# Designing a minibinder against a Roseburia Spo0A homolog

A binder at this site must cover exposed nonpolar side chains while satisfying the charges and backbone groups around them. Burying the former is favorable, but stripping water from the latter is costly unless they find new partners. The target is a stage 0 sporulation protein A homolog from an unclassified Roseburia, possibly one domain of the full protein.

Target sequence: MKIAIIDDERPARSELRYLLSQVLPEAEIFEADGVKTADALMKEHIFQAIFLDINLGEVSGTVLASAIKEHQKKAAIVFVTAYQEYAVKAFELGAVDYILKPYDLDRIKKTLKRLEEQGYFAEEKETEKYEELDKLAVNAGDKIRLIDYRDIIYIEYNQRNSLIHTADNVYTENYTMTALTEKLEKKNFFRIHKSYLVNLQYMEELVPNLSNGYEVRLKHCPGELLPVSRSQIRHLKQLFEI

Starting binder, 63 residues: MTVKEILEEFIQEFPQLIDDELIGRLFQAAKEFYEEYGDDPGALEEFREKLREIVQEYLEKKQ

Modelled complex:
């Protein structure tokens, strides 16, 4: 279970970390002191809960929360702040709780109980997984479409959105590549590059390039060669015993 | 009119009375009501009454 604390004041972060550790001793707690460090954390980890202060210097925590929700839709947002006037915005953003400073251990316990009751602390257990949920939800206009993993050819990141490529359509979503990799790598997907997650069932050719690297050609994508990062070349070759 | 707008009305009406307990109760009431009814116009007066009760109970407790 991963929890983030985002607050530009170290005493505030230390106090919250201490209280969280007393209630959730097995949680991994990560800290960020501003937007830049928070962005780095969001790119490297998927969080169950994010405790976020409104006042982060030049950028409001509500703006950061909006950005986080675009990339980690299942993460719980909890505001912890001295400012009462943002509660309506927090409600609009779908925050789980809004905590005014100063708070105590009992207040944190109430928030954590609420997170648990709403299912935010559900750990991935192999026996408790939805074993039949091999579908990815995407927005398709005014509805949510459920795409079978077998129909996904590859997923591409364009520095803003994930683009989910199927034979018939490309769907735009804001899932993080890290989240998609963790979800799909057990389902015959492989992260060939920081920007590409490929369904191995569609892999047709591994093409050497002039720079001693490799590119991949996929079934149903005849004009496309996708780069393989140097760090992934050995692993990819091992998958096909090359 | 929406759940958001009613919540905003109560928070703006009582700025000097708001502490963590009151704002937390108003916030959670809004979330619980919205999850059940959304912005159903037929239910919004009930929501307003719910918030009114929370404020009154809080004020009585402080006496």
């Amino acid at each position: 279970m991963k929890i983030a604390i985002i607050d530009d004041e170290r005493p505030a972060r230390s106090e919250l970390r201490y209280l969280l550790s007393q209630v959730l001793p097995e949680a991994e707690i990560f800290e960020a002191d501003g937007v830049k460090t928070a962005d780095a954390l969001m790119k490297e980890h998927i969080f169950q809960a994010i405790f976020l202060d409104i006042n982060l210097g030049e950028v409001s925590g509500t703006v950061l929360a909006s950005a986080i929700k675009e990339h980690q839709k299942k993460a719980a947002i909890v505001f912890v702040t001295a400012y009462q006037e943002y509660a309506v915005k927090a409600f609009e953003l779908g925050a789980v709780d809004y905590i005014l400073k100063p708070y105590d251990l009992d207040r944190i316990k109430k928030t954590l109980k609420r997170l648990e009751e709403q299912g935010y602390f559900a750990e991935e257990k192999e026996t408790e997984k939805y074993e039949e949920l091999d579908k990815l939800a995407v927005n398709a206009g005014d509805k949510i479409r459920l795409i079978d993993y077998r129909d996904i050819i590859y997923i591409e990141y364009n520095q803003r959105n994930s683009l989910i490529h199927t034979a018939d359509n490309v769907y735009t979503e804001n899932y993080t590549m890290t989240a998609l990799t963790e979800k799909l790598e057990k389902k015959n997907f492989f992260r060939i590059h920081k920007s590409y997650l490929v369904n191995l069932q569609y892999m047709e050719e591994l093409v050497p390039n002039l720079s001693n690297g490799y590119e991949v050609r996929l079934k149903h994508c005849p004009g496309e060669l996708l780069p393989v990062s140097r760090s992934q070349i050995r692993h990819l070759k091992q998958l096909f015993e090359i | 009119m929406t759940v958001k707008e009613i919540l905003e009305e109560f928070i703006q009406e009582f700025p000097q009375l708001i502490d963590d307990e009151l704002i937390g109760r108003l916030f959670q009431a809004a979330k619980e009501f919205y999850e059940e009814y959304g912005d159903d116009p037929g239910a919004l007066e009930e929501f307003r009454e719910k918030l009114r009760e929370i404020v009154q109970e809080y004020l009585e407790k402080k006496q």

Two binder helices lie across the site, which includes the target's helical Val88, Phe91 and Glu92 and a strand running from Asp97 to Leu100. Each mutant is made from the running best, initially the starting binder, and mutations always refer to binder residues. However plausible they seem, all structures and binding effects here are computed, not measured.

## 1. p.Ile11Phe

Once p.Ile11Phe is introduced, the binder is predicted to be neither tighter nor weaker. Ile11, in helix 1, only grazes the target's Ala87 and Val88, whereas phenylalanine rests against both. The binder's Ile23 meanwhile loses contact with Ala87, so the gain may be offset. The mutation is not kept.

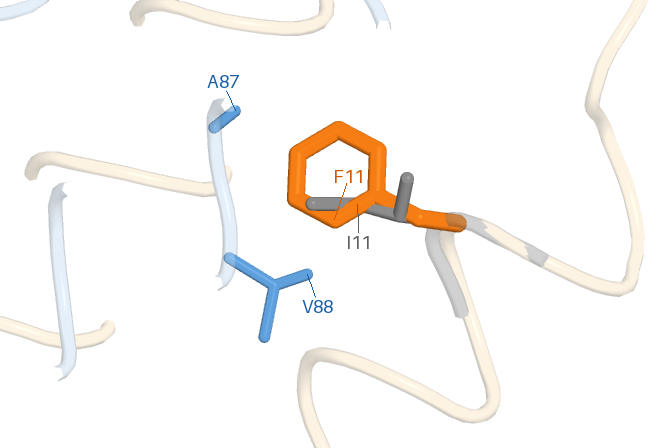
p.Ile11Phe beside target Ala87 and Val88, with the old side chain gray, the new one orange and target residues blue. The close-ups each come from a single predicted structure, whose polar contacts are dashed; the text counts only contacts that most of the models share.

## 2. p.Lys4Leu and p.Lys31Arg

With p.Lys4Leu and p.Lys31Arg in place, predicted binding is weaker than for the running best. In helix 1, leucine keeps Lys4's packing against target Val88, Phe91 and Glu92 but cannot form its salt bridge to Glu92. In helix 2, arginine keeps Lys31's contact with Phe91 and hydrogen bond to the Ala95 backbone, adds one to the Phe91 backbone, and stops packing against Ala95 and Val96.

The pose shifts, and binder Glu32 gains a salt bridge to target Arg114. The new bonds apparently fail to compensate, though either mutation could be responsible. Both are dropped.

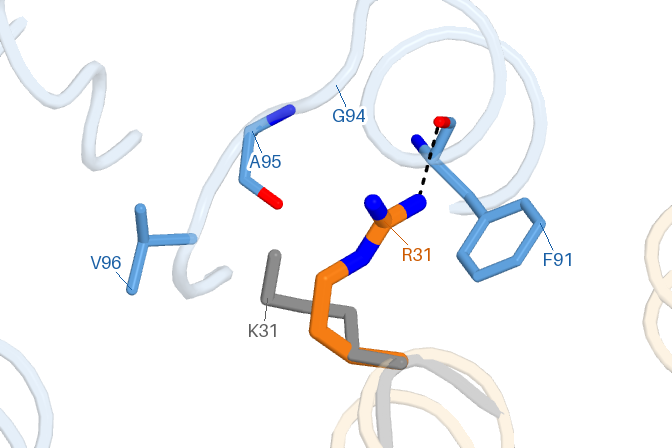
p.Lys31Arg with target Phe91, Gly94, Ala95 and Val96.

## 3. p.Glu8Arg and p.Ile11Trp

The mutant carrying p.Glu8Arg and p.Ile11Trp has lower computed affinity than the running best. Glu8 ordinarily lies against target Val88, with Ile11 a helical turn away. The mutant has no reliable pose, so its contacts are unknown. Crowding by tryptophan or the charge reversal could be at fault, and neither mutation is retained.

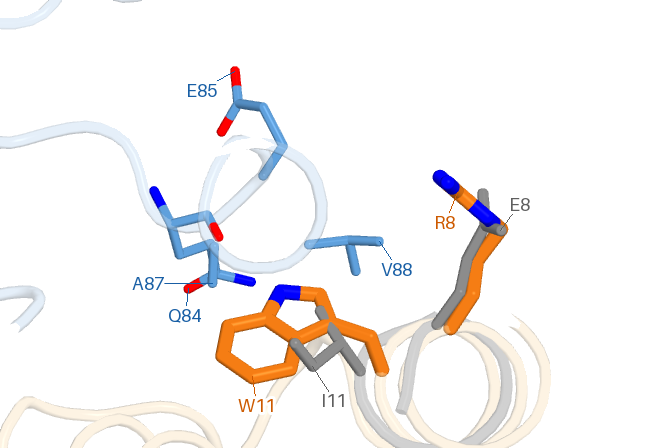
p.Ile11Trp and p.Glu8Arg near target Gln84, Glu85, Ala87 and Val88.

## 4. p.Phe27Lys and p.Ala30Arg

Under p.Phe27Lys and p.Ala30Arg, modelled binding is severely impaired. Phe27, in helix 2, nestles among target Ala90, Phe91, Ala95, Asp97 and Tyr98, while Ala30 touches Phe91. No dependable pose emerges for the mutant. Putting long, charged side chains on this largely nonpolar surface probably sacrifices packing and makes water costly to remove. The pair is discarded.

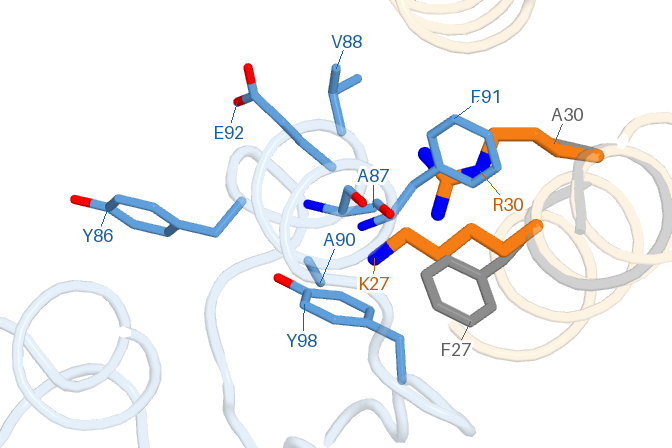
p.Phe27Lys and p.Ala30Arg among target Ala87, Ala90, Phe91 and Tyr98.

## 5. p.Gln28Glu

The predicted outcome of p.Gln28Glu for engagement of the target is a large loss. Gln28, in helix 2, hydrogen-bonds to the target's Val96 backbone, Asp97 and Arg114, and also packs against Arg114. The mutant cannot be placed with confidence.

Glutamate has nearly the same shape, but glutamine's amide both donates and accepts hydrogen bonds, whereas a carboxylate only accepts. Losing the donor and bringing negative charge toward Asp97 likely outweigh any attraction to Arg114. Glutamine stays.

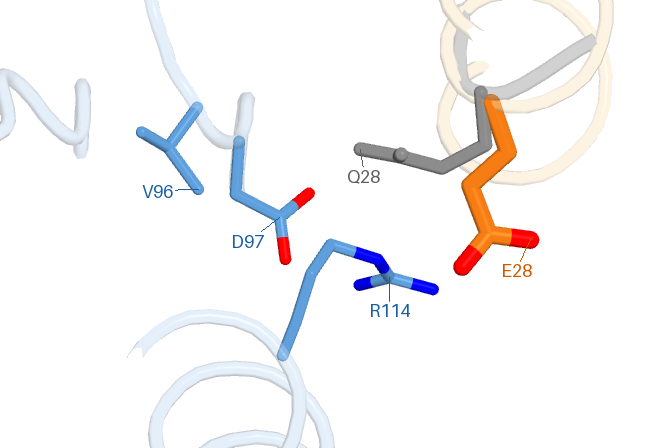
p.Gln28Glu with target Val96, Asp97 and Arg114.

## 6. p.Pro15Ser

By prediction, p.Pro15Ser is an improvement. At this position, at the end of helix 1, proline and serine both hydrogen-bond to target Gln84 through their backbone, so the contacts do not explain the gain. Removing proline's ring may let the local backbone settle more comfortably. This mutant becomes the running best.

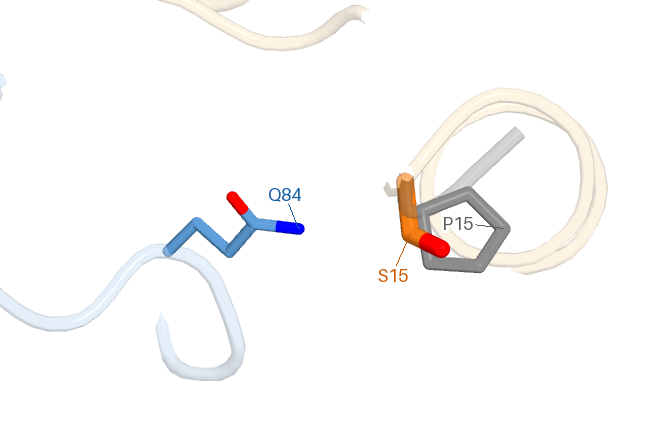
p.Pro15Ser beside target Gln84.

## 7. p.Lys4Glu

Once p.Lys4Glu is introduced, the design is expected to be a weaker binder. Glutamate still lies against target Val88 and Phe91, but the salt bridge to Glu92 gives way to like charges close together. The earlier leucine mutant also lacked this bridge, so both results suggest that positive charge is useful here. Lysine stays.

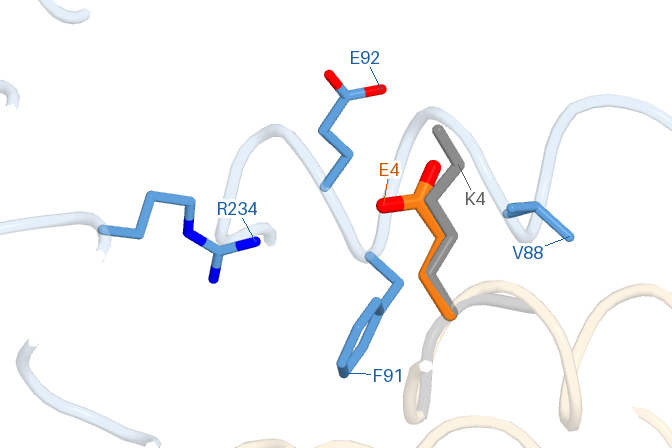
p.Lys4Glu with target Val88, Phe91, Glu92 and Arg234.

## 8. p.Tyr34Lys

With p.Tyr34Lys in place, computed binding is about the same as for the running best. Tyr34, in helix 2, leans on target Phe91, and so does lysine. Its methylene chain can presumably stand in for the ring while its charge stays in water. The mutation is not carried forward.

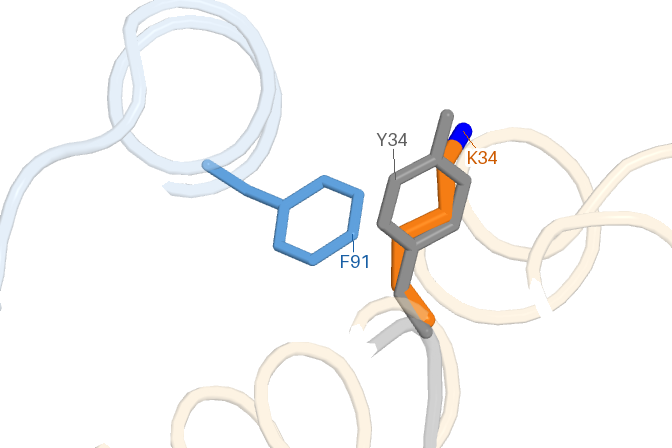
p.Tyr34Lys beside target Phe91.

## 9. p.Leu7Glu and p.Lys31Glu

For the mutant with p.Leu7Glu and p.Lys31Glu, predicted affinity falls far below that of the running best. Leu7, in helix 1, covers target Val88 and Phe91. Lys31 lies along Phe91 and Val96 and hydrogen-bonds to the Ala95 backbone.

No credible pose is found. Glutamate is ill suited to nonpolar burial and cannot donate that hydrogen bond, so either mutation could do harm. Both are dropped.

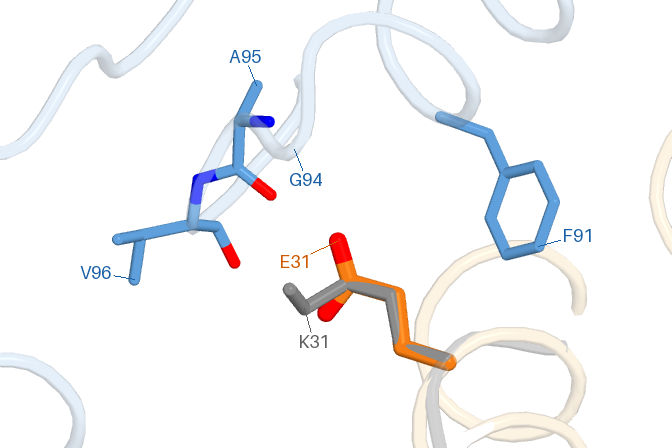
p.Lys31Glu with target Phe91, Gly94, Ala95 and Val96.

## 10. p.Tyr34Ile

Predicted binding under p.Tyr34Ile is impaired. Isoleucine touches target Phe91 just as tyrosine and lysine do, leaving the loss unexplained by contacts. Unlike those two, it branches at the beta carbon, which may fit this helical position less well. Tyrosine is retained.

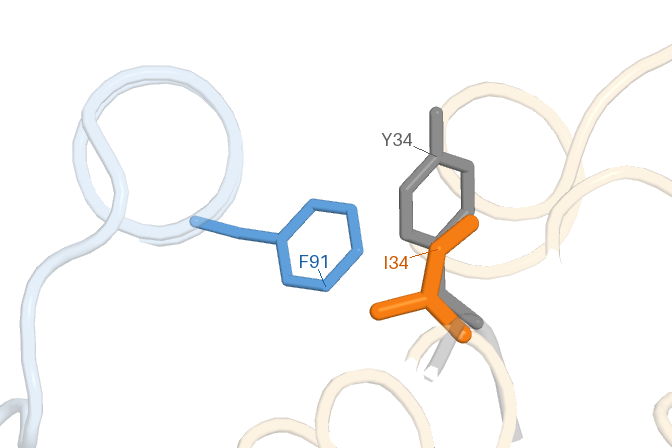
p.Tyr34Ile beside target Phe91.

## 11. p.Ala30Ser

The computed outcome of p.Ala30Ser is essentially no change. Serine keeps alanine's contact with target Phe91, suggesting that a small side chain suffices even with a hydroxyl added. The running best keeps alanine.

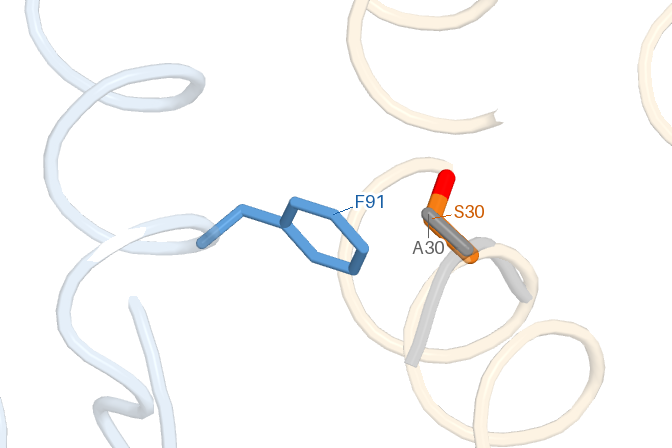
p.Ala30Ser beside target Phe91.

## 12. p.Ile18Ala and p.Glu32Met

Together, p.Ile18Ala and p.Glu32Met are likely a wash for predicted binding. In the binder's loop, alanine still reaches target Gln84 as Ile18 does. Glu32, in helix 2, only brushes target Arg114, and methionine finds no lasting partner. Binder Ile23 again loses contact with Ala87. Neither mutated side chain seems critical, though opposing effects could cancel. The pair is not kept.

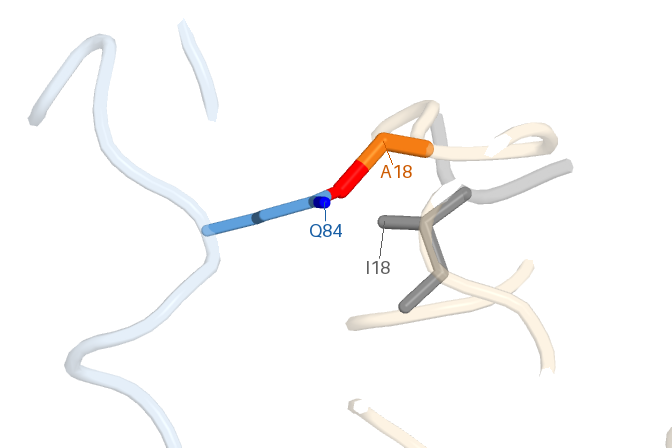
p.Ile18Ala beside target Gln84.

## 13. p.Asp19Glu and p.Phe27Lys

Once p.Asp19Glu and p.Phe27Lys are introduced, the design is predicted to bind far more weakly. Loop residue Asp19 hardly reaches target Leu100, whereas Phe27 is central to the interface. The mutant's pose is too uncertain to interpret. Both mutants with lysine at position 27 fare very poorly, making loss of the ring the likelier cause, although it is never tested alone. Both mutations are discarded.

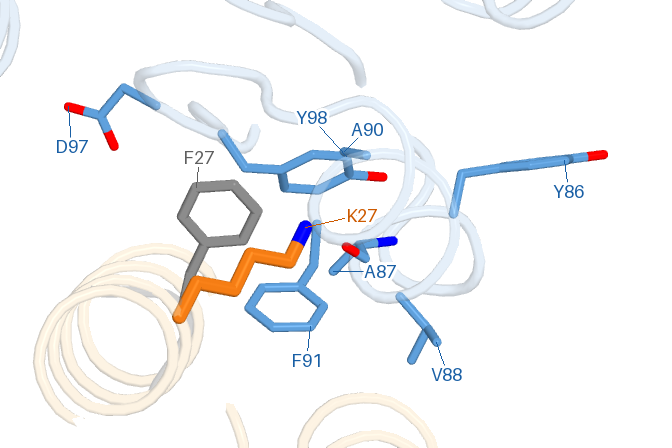
p.Phe27Lys among target Ala90, Phe91, Asp97 and Tyr98.

## 14. p.Leu7Gln and p.Ile23Leu

With p.Leu7Gln and p.Ile23Leu in place, modelled binding is much weaker than for the running best. Ile23, in helix 2, sits against target Gln84, Ala87, Tyr98 and Leu100, and Leu7 against Val88 and Phe91. No trustworthy pose results. A polar residue at position 7 again accompanies a large loss, suggesting a need for hydrocarbon there, but leucine's different branching at position 23 may contribute. Neither is kept.

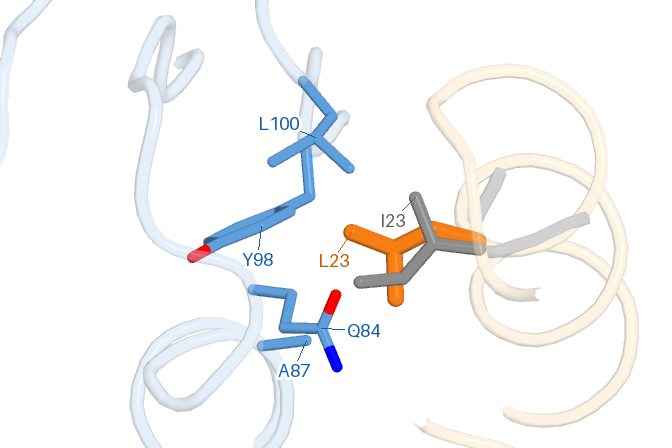
p.Ile23Leu with target Gln84, Ala87, Tyr98 and Leu100.

## 15. p.Glu8Val and p.Ile23Trp

The mutant bearing p.Glu8Val and p.Ile23Trp has greatly reduced computed affinity. Its placement is uncertain, so the fate of the original contacts is unknown. Tryptophan may be too bulky for Ile23's space beside target Tyr98 and Leu100. Valine, a poorer helix former than glutamate, could also disturb the contact with Val88. The running best stands.

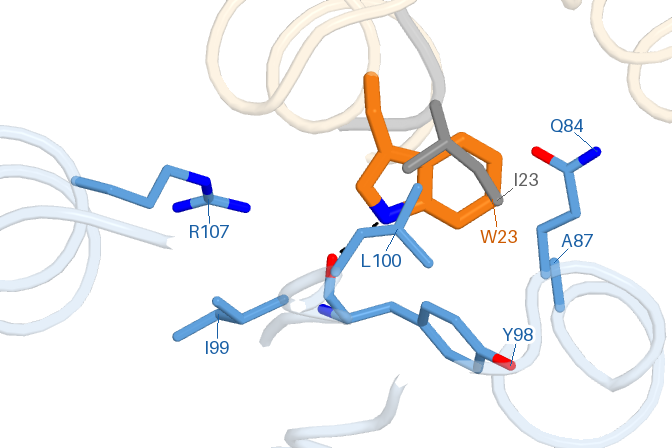
p.Ile23Trp among target Gln84, Ala87, Tyr98 and Leu100.

## 16. p.Asp20Ser and p.Ile23Met

Under p.Asp20Ser and p.Ile23Met, predicted binding is improved. Early in helix 2, serine keeps Asp20's packing against target Leu100 and hydrogen bond to its backbone. It gives up the salt bridge and packing with Arg107, but hydrogen-bonds to that residue through its own backbone and gains contact with Tyr103.

Methionine touches the same target residues as Ile23. Its flexible, unbranched chain may fit them better, and neutral serine may be cheaper to bury than aspartate, but the contributions cannot be separated. Both mutations are carried forward.

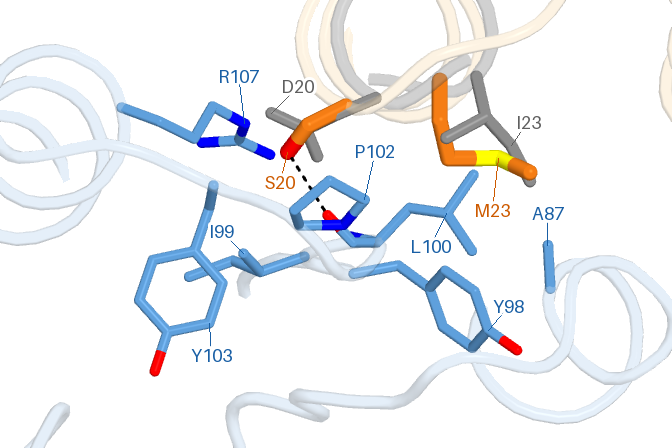
p.Asp20Ser and p.Ile23Met with target Ala87, Tyr98, Leu100, Tyr103 and Arg107.

## The resulting design

The best design overall combines p.Pro15Ser, p.Asp20Ser and p.Ile23Met. It is predicted to bind far better than the starting binder, with a confidently modelled interface.

Final sequence: MTVKEILEEFIQEFSQLIDSELMGRLFQAAKEFYEEYGDDPGALEEFREKLREIVQEYLEKKQ

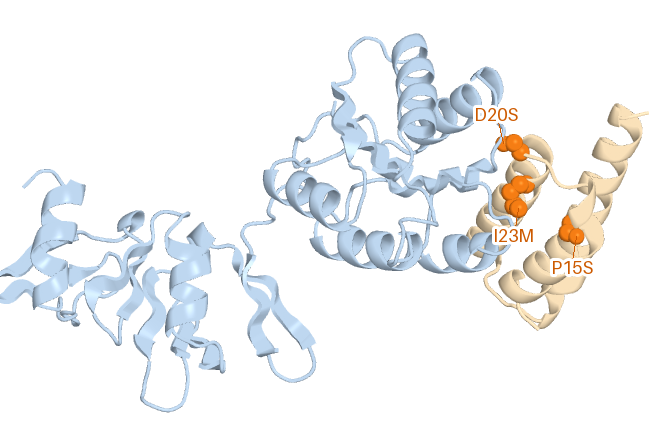
The final complex, with the target pale blue, the binder pale orange and side chains that differ from the start as orange spheres.

## What this target wants from a binder

The predictions favor a nonpolar center, with binder Leu7 over target Val88 and Phe91, Phe27 between Phe91 and Tyr98, and Met23 against Tyr98 and Leu100. The evidence for these comes from paired mutations. Single mutations support an amide at binder position 28, facing target Val96, Asp97 and Arg114, a positive charge at position 4, facing Glu92, and serine over proline at position 15.

The models also favor serine at binder position 20 when paired with Met23, and are consistent with keeping Lys31 to bond with the target's Ala95 backbone. Position 30 accepts alanine or serine, and position 34 tyrosine or lysine.

The predictions argue against glutamate at binder positions 4 and 28 and isoleucine at 34. More tentatively, they discourage polar or charged side chains at 7 and 27, and tryptophan at 11 or 23.